# Reviewing mutations in a minibinder against Salmonella enterica RatA

Target, the ribosome association toxin RatA: MPQISRTALVPYSAEQMYQLVNDVQSYPQFLPGCVGSRVLESSPAQMTAAVDVSKAGISKTFTTRNQLTRNQSILMHLVDGPFKKLIGGWKFTPLSPRRAVLSFSLILSLLINSLSWRLVVYSKS

Starting binder: LLIIIFAHLAFLSVIRREAKRAGESKEEIRKLLKEHSPGFSEEEYKFMRKEFFESRGLDPNDPEDIEKFDRVYDSYEKDYEKLIEGED

This is the structural model for those sequences.
């Protein structure tokens, strides 16, 4: 149930925004708190990346496996040992050649329900 | 806590970075970010606080543990203000 969602209309193309978000290796250059990043596996449809975040003396590495739809979406799965679970994603909706809607969602409820055998998954396709 | 803060800051930061690449003025960037950058709602804040204490086994009534949460959240607020005001 808890979910973080953000949406913005930007004067930039869906392609521009997708390319920036998917350029994980550049994250330490501009993301506050990002102290490192690495692409572990990459193909046109999938990417596994690890991002190191450090804030106020607390550090954590997030490893995600992303399902990529070029210039349209990035679905993010958190890799937690042998298990992967959808935690959110990005959507890039073109409005014109030079404008797009940038959307981001993070699904928090799946982190709480790890002890339940009745896990609800929202990202079934 | 960190993934939530990071995700929010990442959303703002990618918009800001592309705006800088396009040559937008500081004022135009600030306007674009403020138009689309609500801070965390009270419900979001309560959830973040609860998750921080529960995930770390900390006591939400212990001043020392409260300071640990406040330190992280204050760091986020400083980064948020830097992004919005266009410093750097």
């Amino acid at each position: 149930m808890p979910q973080i969602s953000r949406t913005a209309l930007v004067p930039y193309s869906a392609e521009q925004m997708y390319q920036l978000v998917n350029d994980v290796q550049s994250y330490p250059q501009f993301l506050p708190g990002c102290v490192g990043s690495r692409v572990l596996e990459s193909s046109p449809a999938q990417m596994t990346a690890a991002v190191d975040v450090s804030k106020a003396g607390i550090s954590k590495t997030f490893t995600t496996r992303n399902q990529l739809t070029r210039n349209q979406s990035i679905l993010m799965h958190l890799v937690d040992g042998p298990f992967k679970k959808l935690i959110g994603g990005w959507k890039f909706t073109p409005l014109s050649p030079r404008r797009a809607v940038l959307s981001f969602s993070l699904i928090l409820s799946l982190l709480i329900n790890s002890l339940s055998w009745r896990l609800v998954v929202y990202s079934k396709s | 806590l960190l993934i939530i803060i990071f995700a929010h800051l990442a959303f703002l930061s990618v918009i800001r970075r592309e705006a800088k690449r396009a040559g937008e003025s500081k004022e135009e960037i600030r306007k674009l970010l403020k138009e689309h950058s609500p801070g965390f709602s009270e419900e979001e804040y309560k959830f973040m606080r609860k998750e921080f204490f529960e995930s770390r086994g900390l006591d939400p009534n212990d001043p020392e543990d409260i300071e640990k949460f406040d330190r992280v959240y204050d760091s986020y607020e400083k980064d948020y203000e830097k992004l919005i005001e266009g410093e750097d």

All structures and binding outcomes here were computed, and none was measured.

## Round 1: A10L, E18M, P38Q, R56Y

This variant was predicted to enhance affinity and became the parent. On the binder's first helix, A10 had met only target L31, whereas leucine also reached Y27 and W90. M18 traded a hydrogen bond to target Q16 for packing against Q16 and L20, keeping Y12 and M17. Q38 settled against target R6, while Y56 made little contact. Fuller hydrophobic packing probably helped, though no mutation was tested alone.

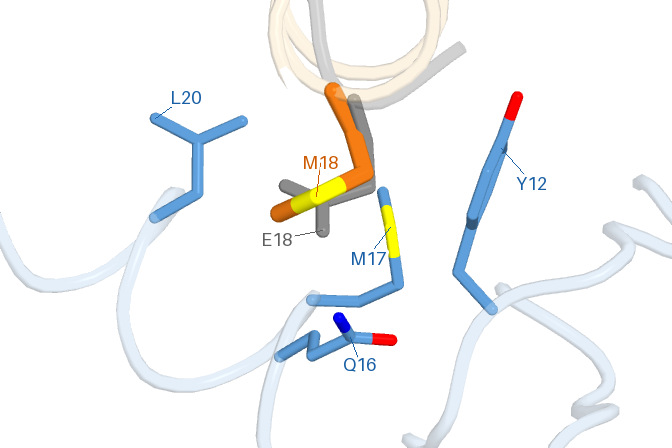
E18M beside target Y12, Q16, M17 and L20, with the old side chain gray, the new one orange and target residues blue. Here and below, any dashes link polar atoms that lie close in one sampled model; only those that persist from model to model count as bonds in the text.

## Round 2: I3V, A19V

The computed verdict on this pair was a loss. Shortening binder I3 kept its contact with target F62 but gave up L86. V19 leaned on target Y12, while the hydrogen bond from binder E24 to that tyrosine disappeared. Either lost contact could have outweighed the new packing.

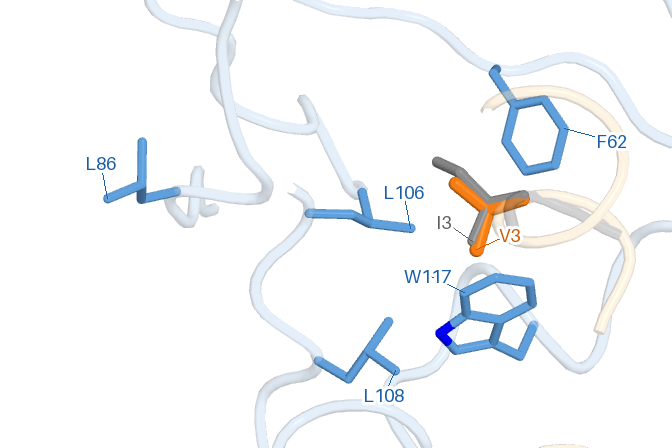
I3V with target F62, L86, L106, L108 and W117.

## Round 3: L2M, F6W, L32E, E44L

According to the model, these mutations decreased binding. M2 left target I58 and F62 for V53, and the bulkier W6 kept L31 and found V51 but lost G33, V53 and K55. E32 exchanged packing on target P11 for a hydrogen bond to Y12. In helix 3, L44 could not replace the glutamate's salt bridge to target R6, one of several plausible costs.

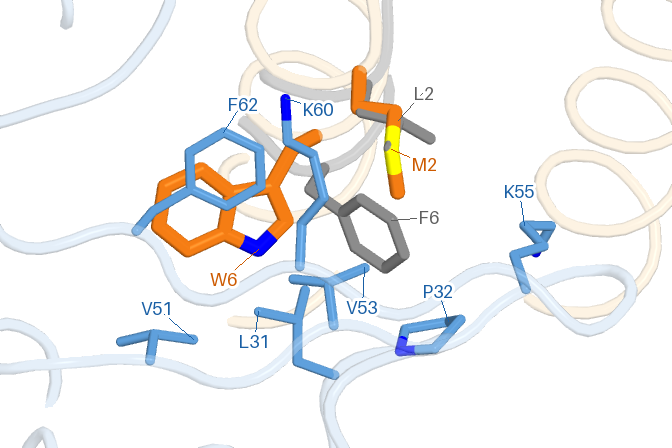
F6W and L2M with target L31, P32, V51, V53, K55, K60 and F62.

## Round 4: F6Y, S13F, Q38E, S55W

This variant was predicted to be an equivalent binder, and the parent was kept. Y6 exchanged target G33 and K55 for Y27 and V51, and F13 extended from target F30 to L31 and P32. W55 met target L78 but lost a backbone hydrogen bond to W117, while E38 only grazed R6. The added aromatic bulk brought no net benefit.

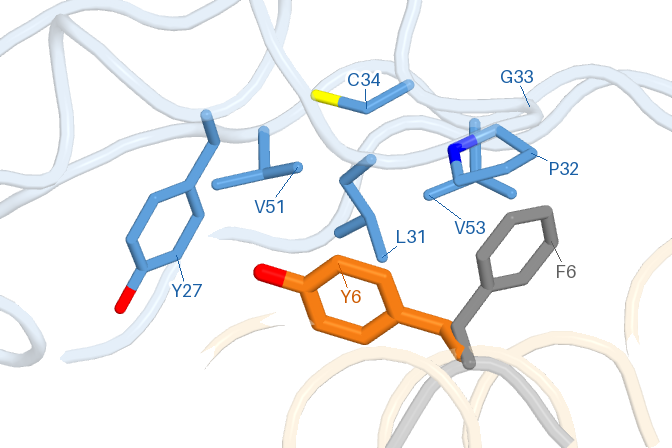
F6Y with target Y27, L31, P32, G33, C34, V51 and V53.

## Round 5: F6H, S75E

With these mutations installed, the binder was predicted to be superior, and it became the parent. H6 gave up the phenylalanine's contact with target L31, kept G33, V53 and K55, and hydrogen-bonded to K55. In helix 4, E75 still lay against target K55 and added a hydrogen bond to the backbone of A56. Polar side chains appeared to suit the area around this lysine, though the pair shared the credit.

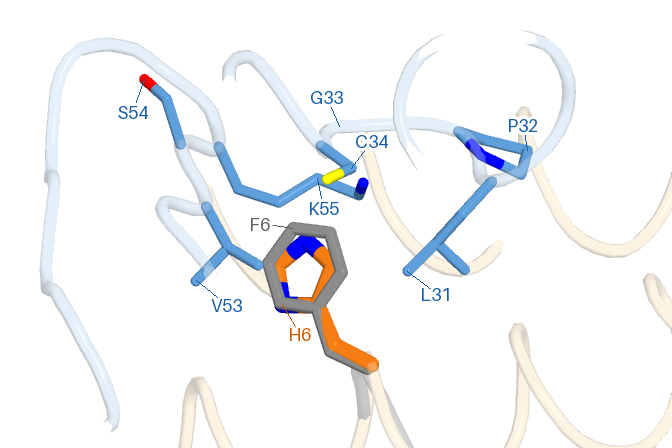
F6H with target L31, P32, G33, C34, V53, S54 and K55.

## Round 6: I4M, F11Y, A22M, D79E

Affinity was predicted to be preserved, so the parent stayed. Y11 retained much of the phenylalanine's site, including target W90 and L102, losing F104 but hydrogen-bonding to the backbone of T7. M4 moved from target I4 and L108 to Q3, and M22 remained against Y12. E79 maintained the salt bridge to target K55. Conserving the ring and the charge may explain the tolerance.

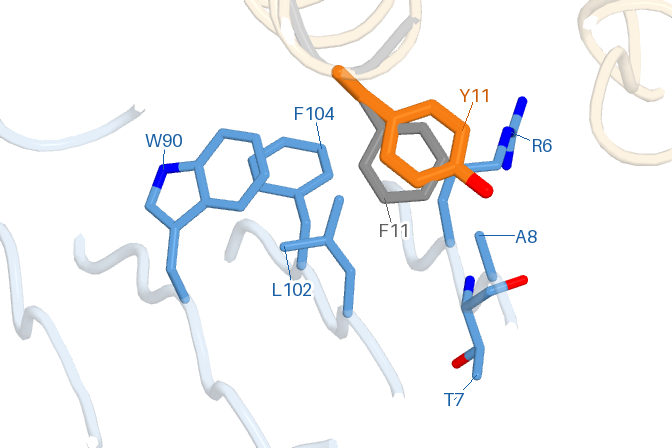
F11Y with target R6, T7, A8, W90, L102 and F104.

## Round 7: A7Y, S55D

The modelled verdict was a gain, making this the new parent. Binder A7 had touched only target F104, while tyrosine also reached F62, M76 and L78, apparently filling unused hydrophobic space. D55 turned a hydrogen bond with target K84 into a salt bridge, although it sat near the like-charged D80. Either mutation could have driven the gain. Binder H6 also shifted from target G33 and K55 toward F62.

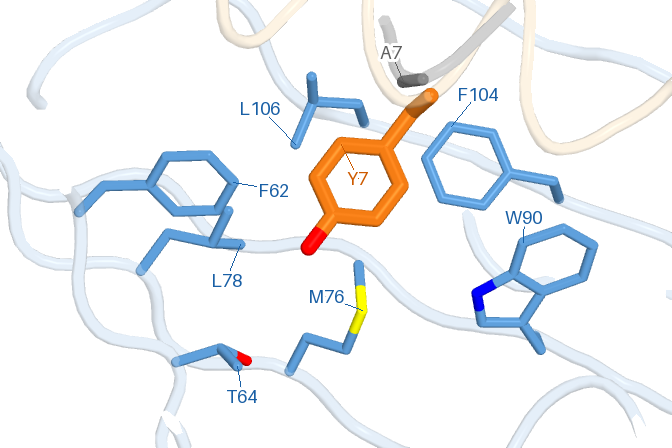
A7Y with target F62, T64, M76, L78, W90, F104 and L106.

## Round 8: S13A, V14A

In the model, these mutations left binding essentially unaffected, and they were not carried forward. A13 rested on target F30 as serine had. A14 largely withdrew from target M17, L20, V21 and F30, so the valine's packing seemed dispensable in this setting.

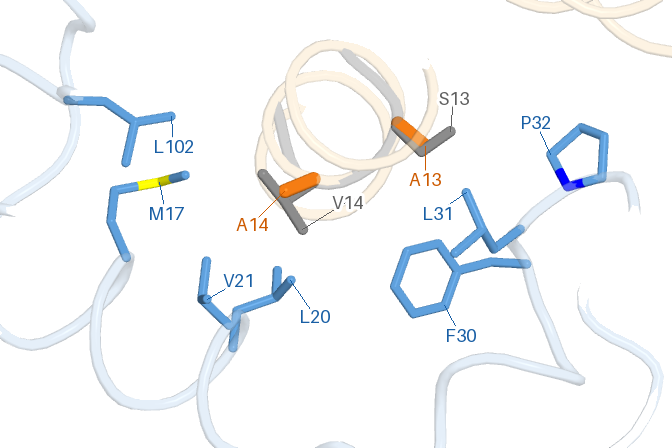
V14A and S13A with target M17, L20, V21, F30, L31, P32 and L102.

## Round 9: L10T, F11P

The prediction for this pair was an impaired binder. T10 held target L31 and W90 but lost Y27 and F30. Binder F11 had spanned target R6, T7, A8, W90, L102, S103 and F104, of which proline retained only W90 and F104. Both mutations removed hydrophobic surface, and proline may also have strained the first helix.

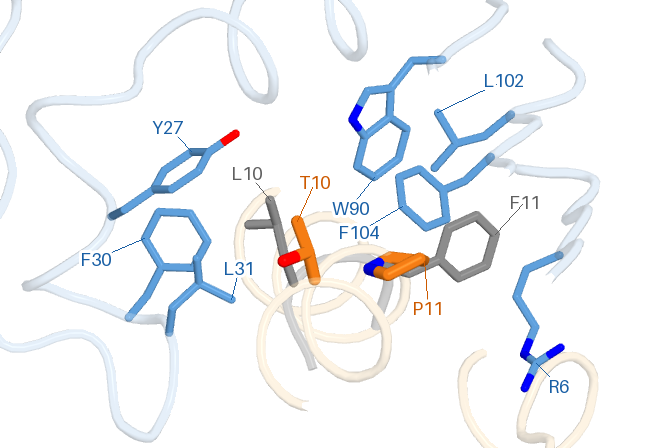
F11P and L10T with target R6, Y27, F30, L31, W90, L102 and F104.

## Round 10: F11H, I15D, R21W, L83R

Carrying these mutations, the binder was predicted to be far inferior. Its pose shifted, and H11 found no stable partner in place of the phenylalanine's broad site. D15 lost the isoleucine's contacts with target V10 and L102, R83 left target P32, and W21 was as peripheral as the arginine before it. Putting polar groups, especially a charge, against hydrophobic target strands was a likely cause.

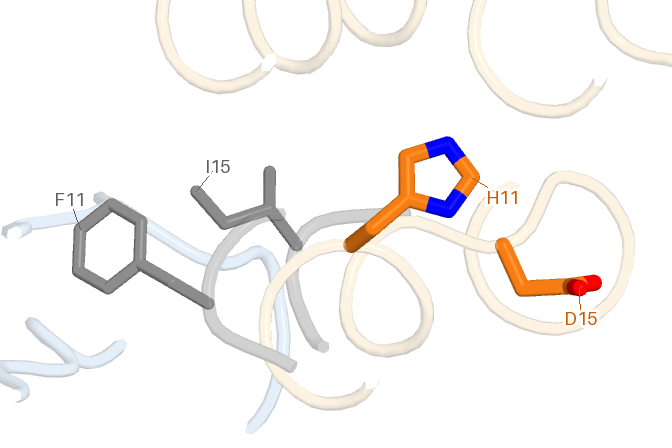
F11H and I15D, with the old binder laid onto the new pose and no target residue near enough to draw.

## Round 11: L2A, M18Q, E44I, D79N

This variant was predicted to lower affinity sharply, and the pose moved. A2 lost the leucine's hold on target V53, I58 and S59, whereas Q18 kept the methionine's neighbors. I44 and N79 removed the salt bridges to target R6 and K55, respectively. Losing both charge pairs along with a hydrophobic contact probably destabilized the arrangement.

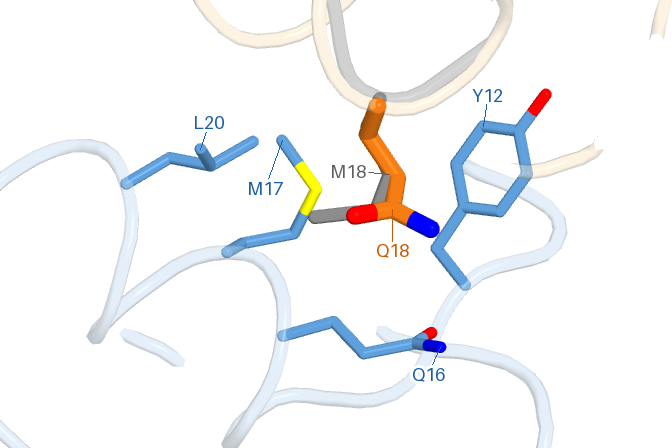
M18Q with target Y12, Q16, M17 and L20.

## Round 12: S13I, M18I, H36W, V72E

The computed verdict was a large loss. I13 added target L31 and P32, I18 kept the methionine's partners, and W36 preserved the hydrogen bond to the backbone of target L9. E72 swapped target K55 for A56 and placed a charge against I58. Binder I3 and I5 lost some packing, but the contacts did not clearly explain so large a drop.

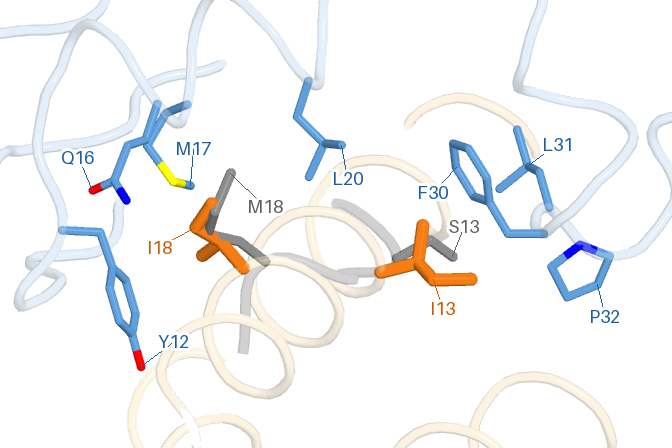
M18I and S13I with target Y12, Q16, M17, L20, F30, L31 and P32.

## Round 13: H6F, L10A, Q38E, E75S

According to the model, this set weakened binding. F6 gained target V51 but lost the histidine's contacts with Y27 and F62. A10 shrank back to target L31 alone, and S75 lost the hydrogen bond to A56. E38 formed a salt bridge with target R6, evidently too little to offset three reversions to the starting sequence.

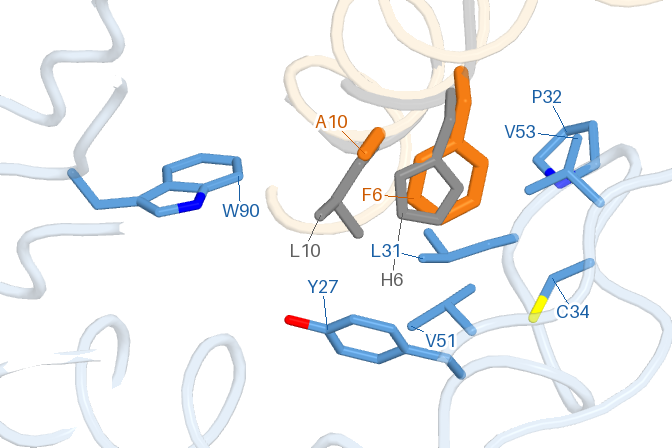
H6F and L10A with target Y27, L31, P32, C34, V51, V53 and W90.

## Round 14: V14A, E24F

This pair was predicted to give a severely impaired binder. A14 again pulled away from target M17, L20, V21 and F30. In the binder's loop, F24 replaced the hydrogen bond to target Y12 with packing on P11 and Y12. Because V14A had been tolerated alongside S13A, suspicion fell on E24F or on the combination.

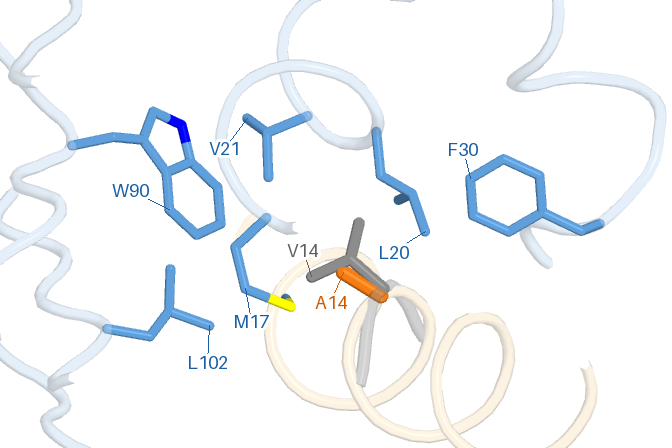
V14A with target M17, L20, V21, F30, W90 and L102.

## Round 15: R17Y, Q38E, E44D, E51K

With these mutations, the binder was expected to be inferior. Y17 stayed against target L20 and F30 but lost the arginine's hydrogen bond to Q29. The shorter D44 no longer paired with target R6, although E38 now did. K51 reversed the charge that had paired with target K84. Together, these changes suggested that reach and charge both mattered.

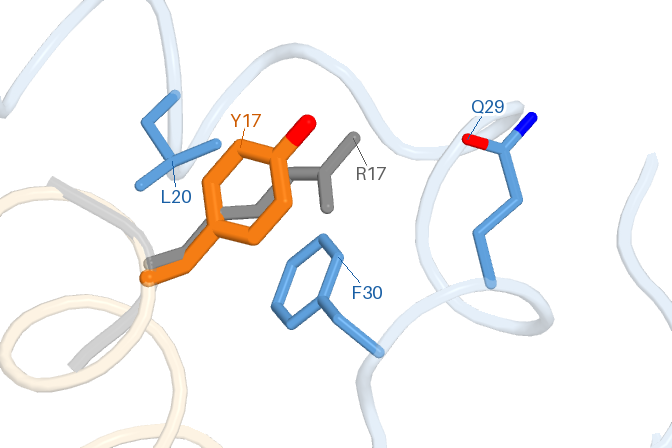
R17Y with target L20, Q29 and F30.

## Round 16: L10Y, A22H, Y76Q, D79E

This variant was predicted to be strongly affinity-lowering. Y10 hydrogen-bonded to target Y27 and W90 and reached F104, but left F30. H22 bonded to target Q16 and Q76 met K55, while E79, unlike in round 6, lacked the K55 salt bridge. Binder L2 also lost target I58 and S59. The larger residue at position 10 may have displaced the helix despite the new hydrogen bonds.

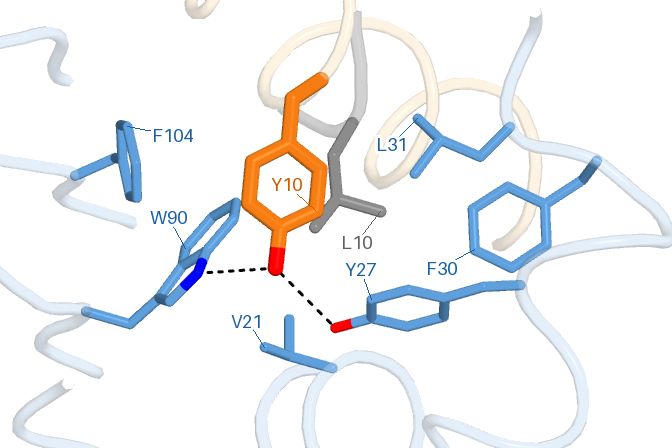
L10Y with target V21, Y27, F30, L31, W90 and F104.

## The resulting design

The best design came from round 7 and carried F6H, A7Y, A10L, E18M, P38Q, S55D, R56Y and S75E. It had a confidently modelled interface and was predicted to bind far better than the starting binder.

Its sequence: LLIIIHYHLLFLSVIRRMAKRAGESKEEIRKLLKEHSQGFSEEEYKFMRKEFFEDYGLDPNDPEDIEKFDRVYDEYEKDYEKLIEGED

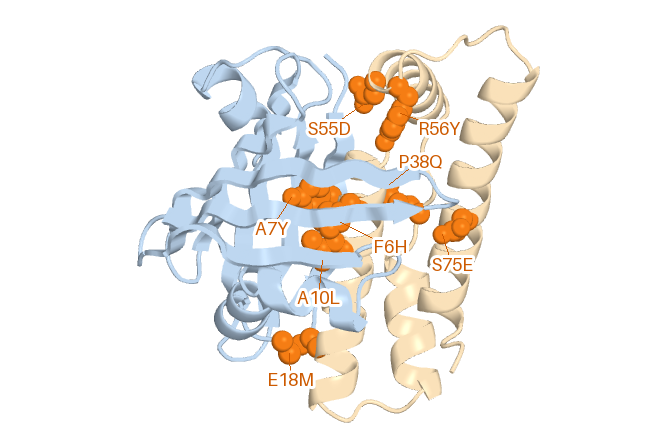
The whole final complex, with the target pale blue, the binder pale orange and side chains that differ from the start as orange spheres.

## What the predictions favor against RatA

The predictions favored a largely hydrophobic face on the binder's first helix: tyrosine at 7 against target F62, M76, L78 and F104, leucine at 10 against Y27, F30, L31 and W90, and phenylalanine or tyrosine at 11 against W90 and L102. Binder L2, I3, I15 and M18 extended that face, with histidine favored at 6.

Around it, the models favored acidic binder residues: E44 for target R6, E51 and D55 for K84, and D79 for K55. Hydrogen bonds ran from binder R17, E24 and E75 to target Q29, Y12 and the A56 backbone, respectively.

Variants fared worse in the predictions when they shrank binder positions 2, 3 or 10, put tyrosine at 10, proline or histidine at 11 or aspartate at 15, or broke these salt bridges or the bond to target Y12. Extra contacts alone did not ensure a gain. Since mutations always came in groups, each single-position preference remained an inference.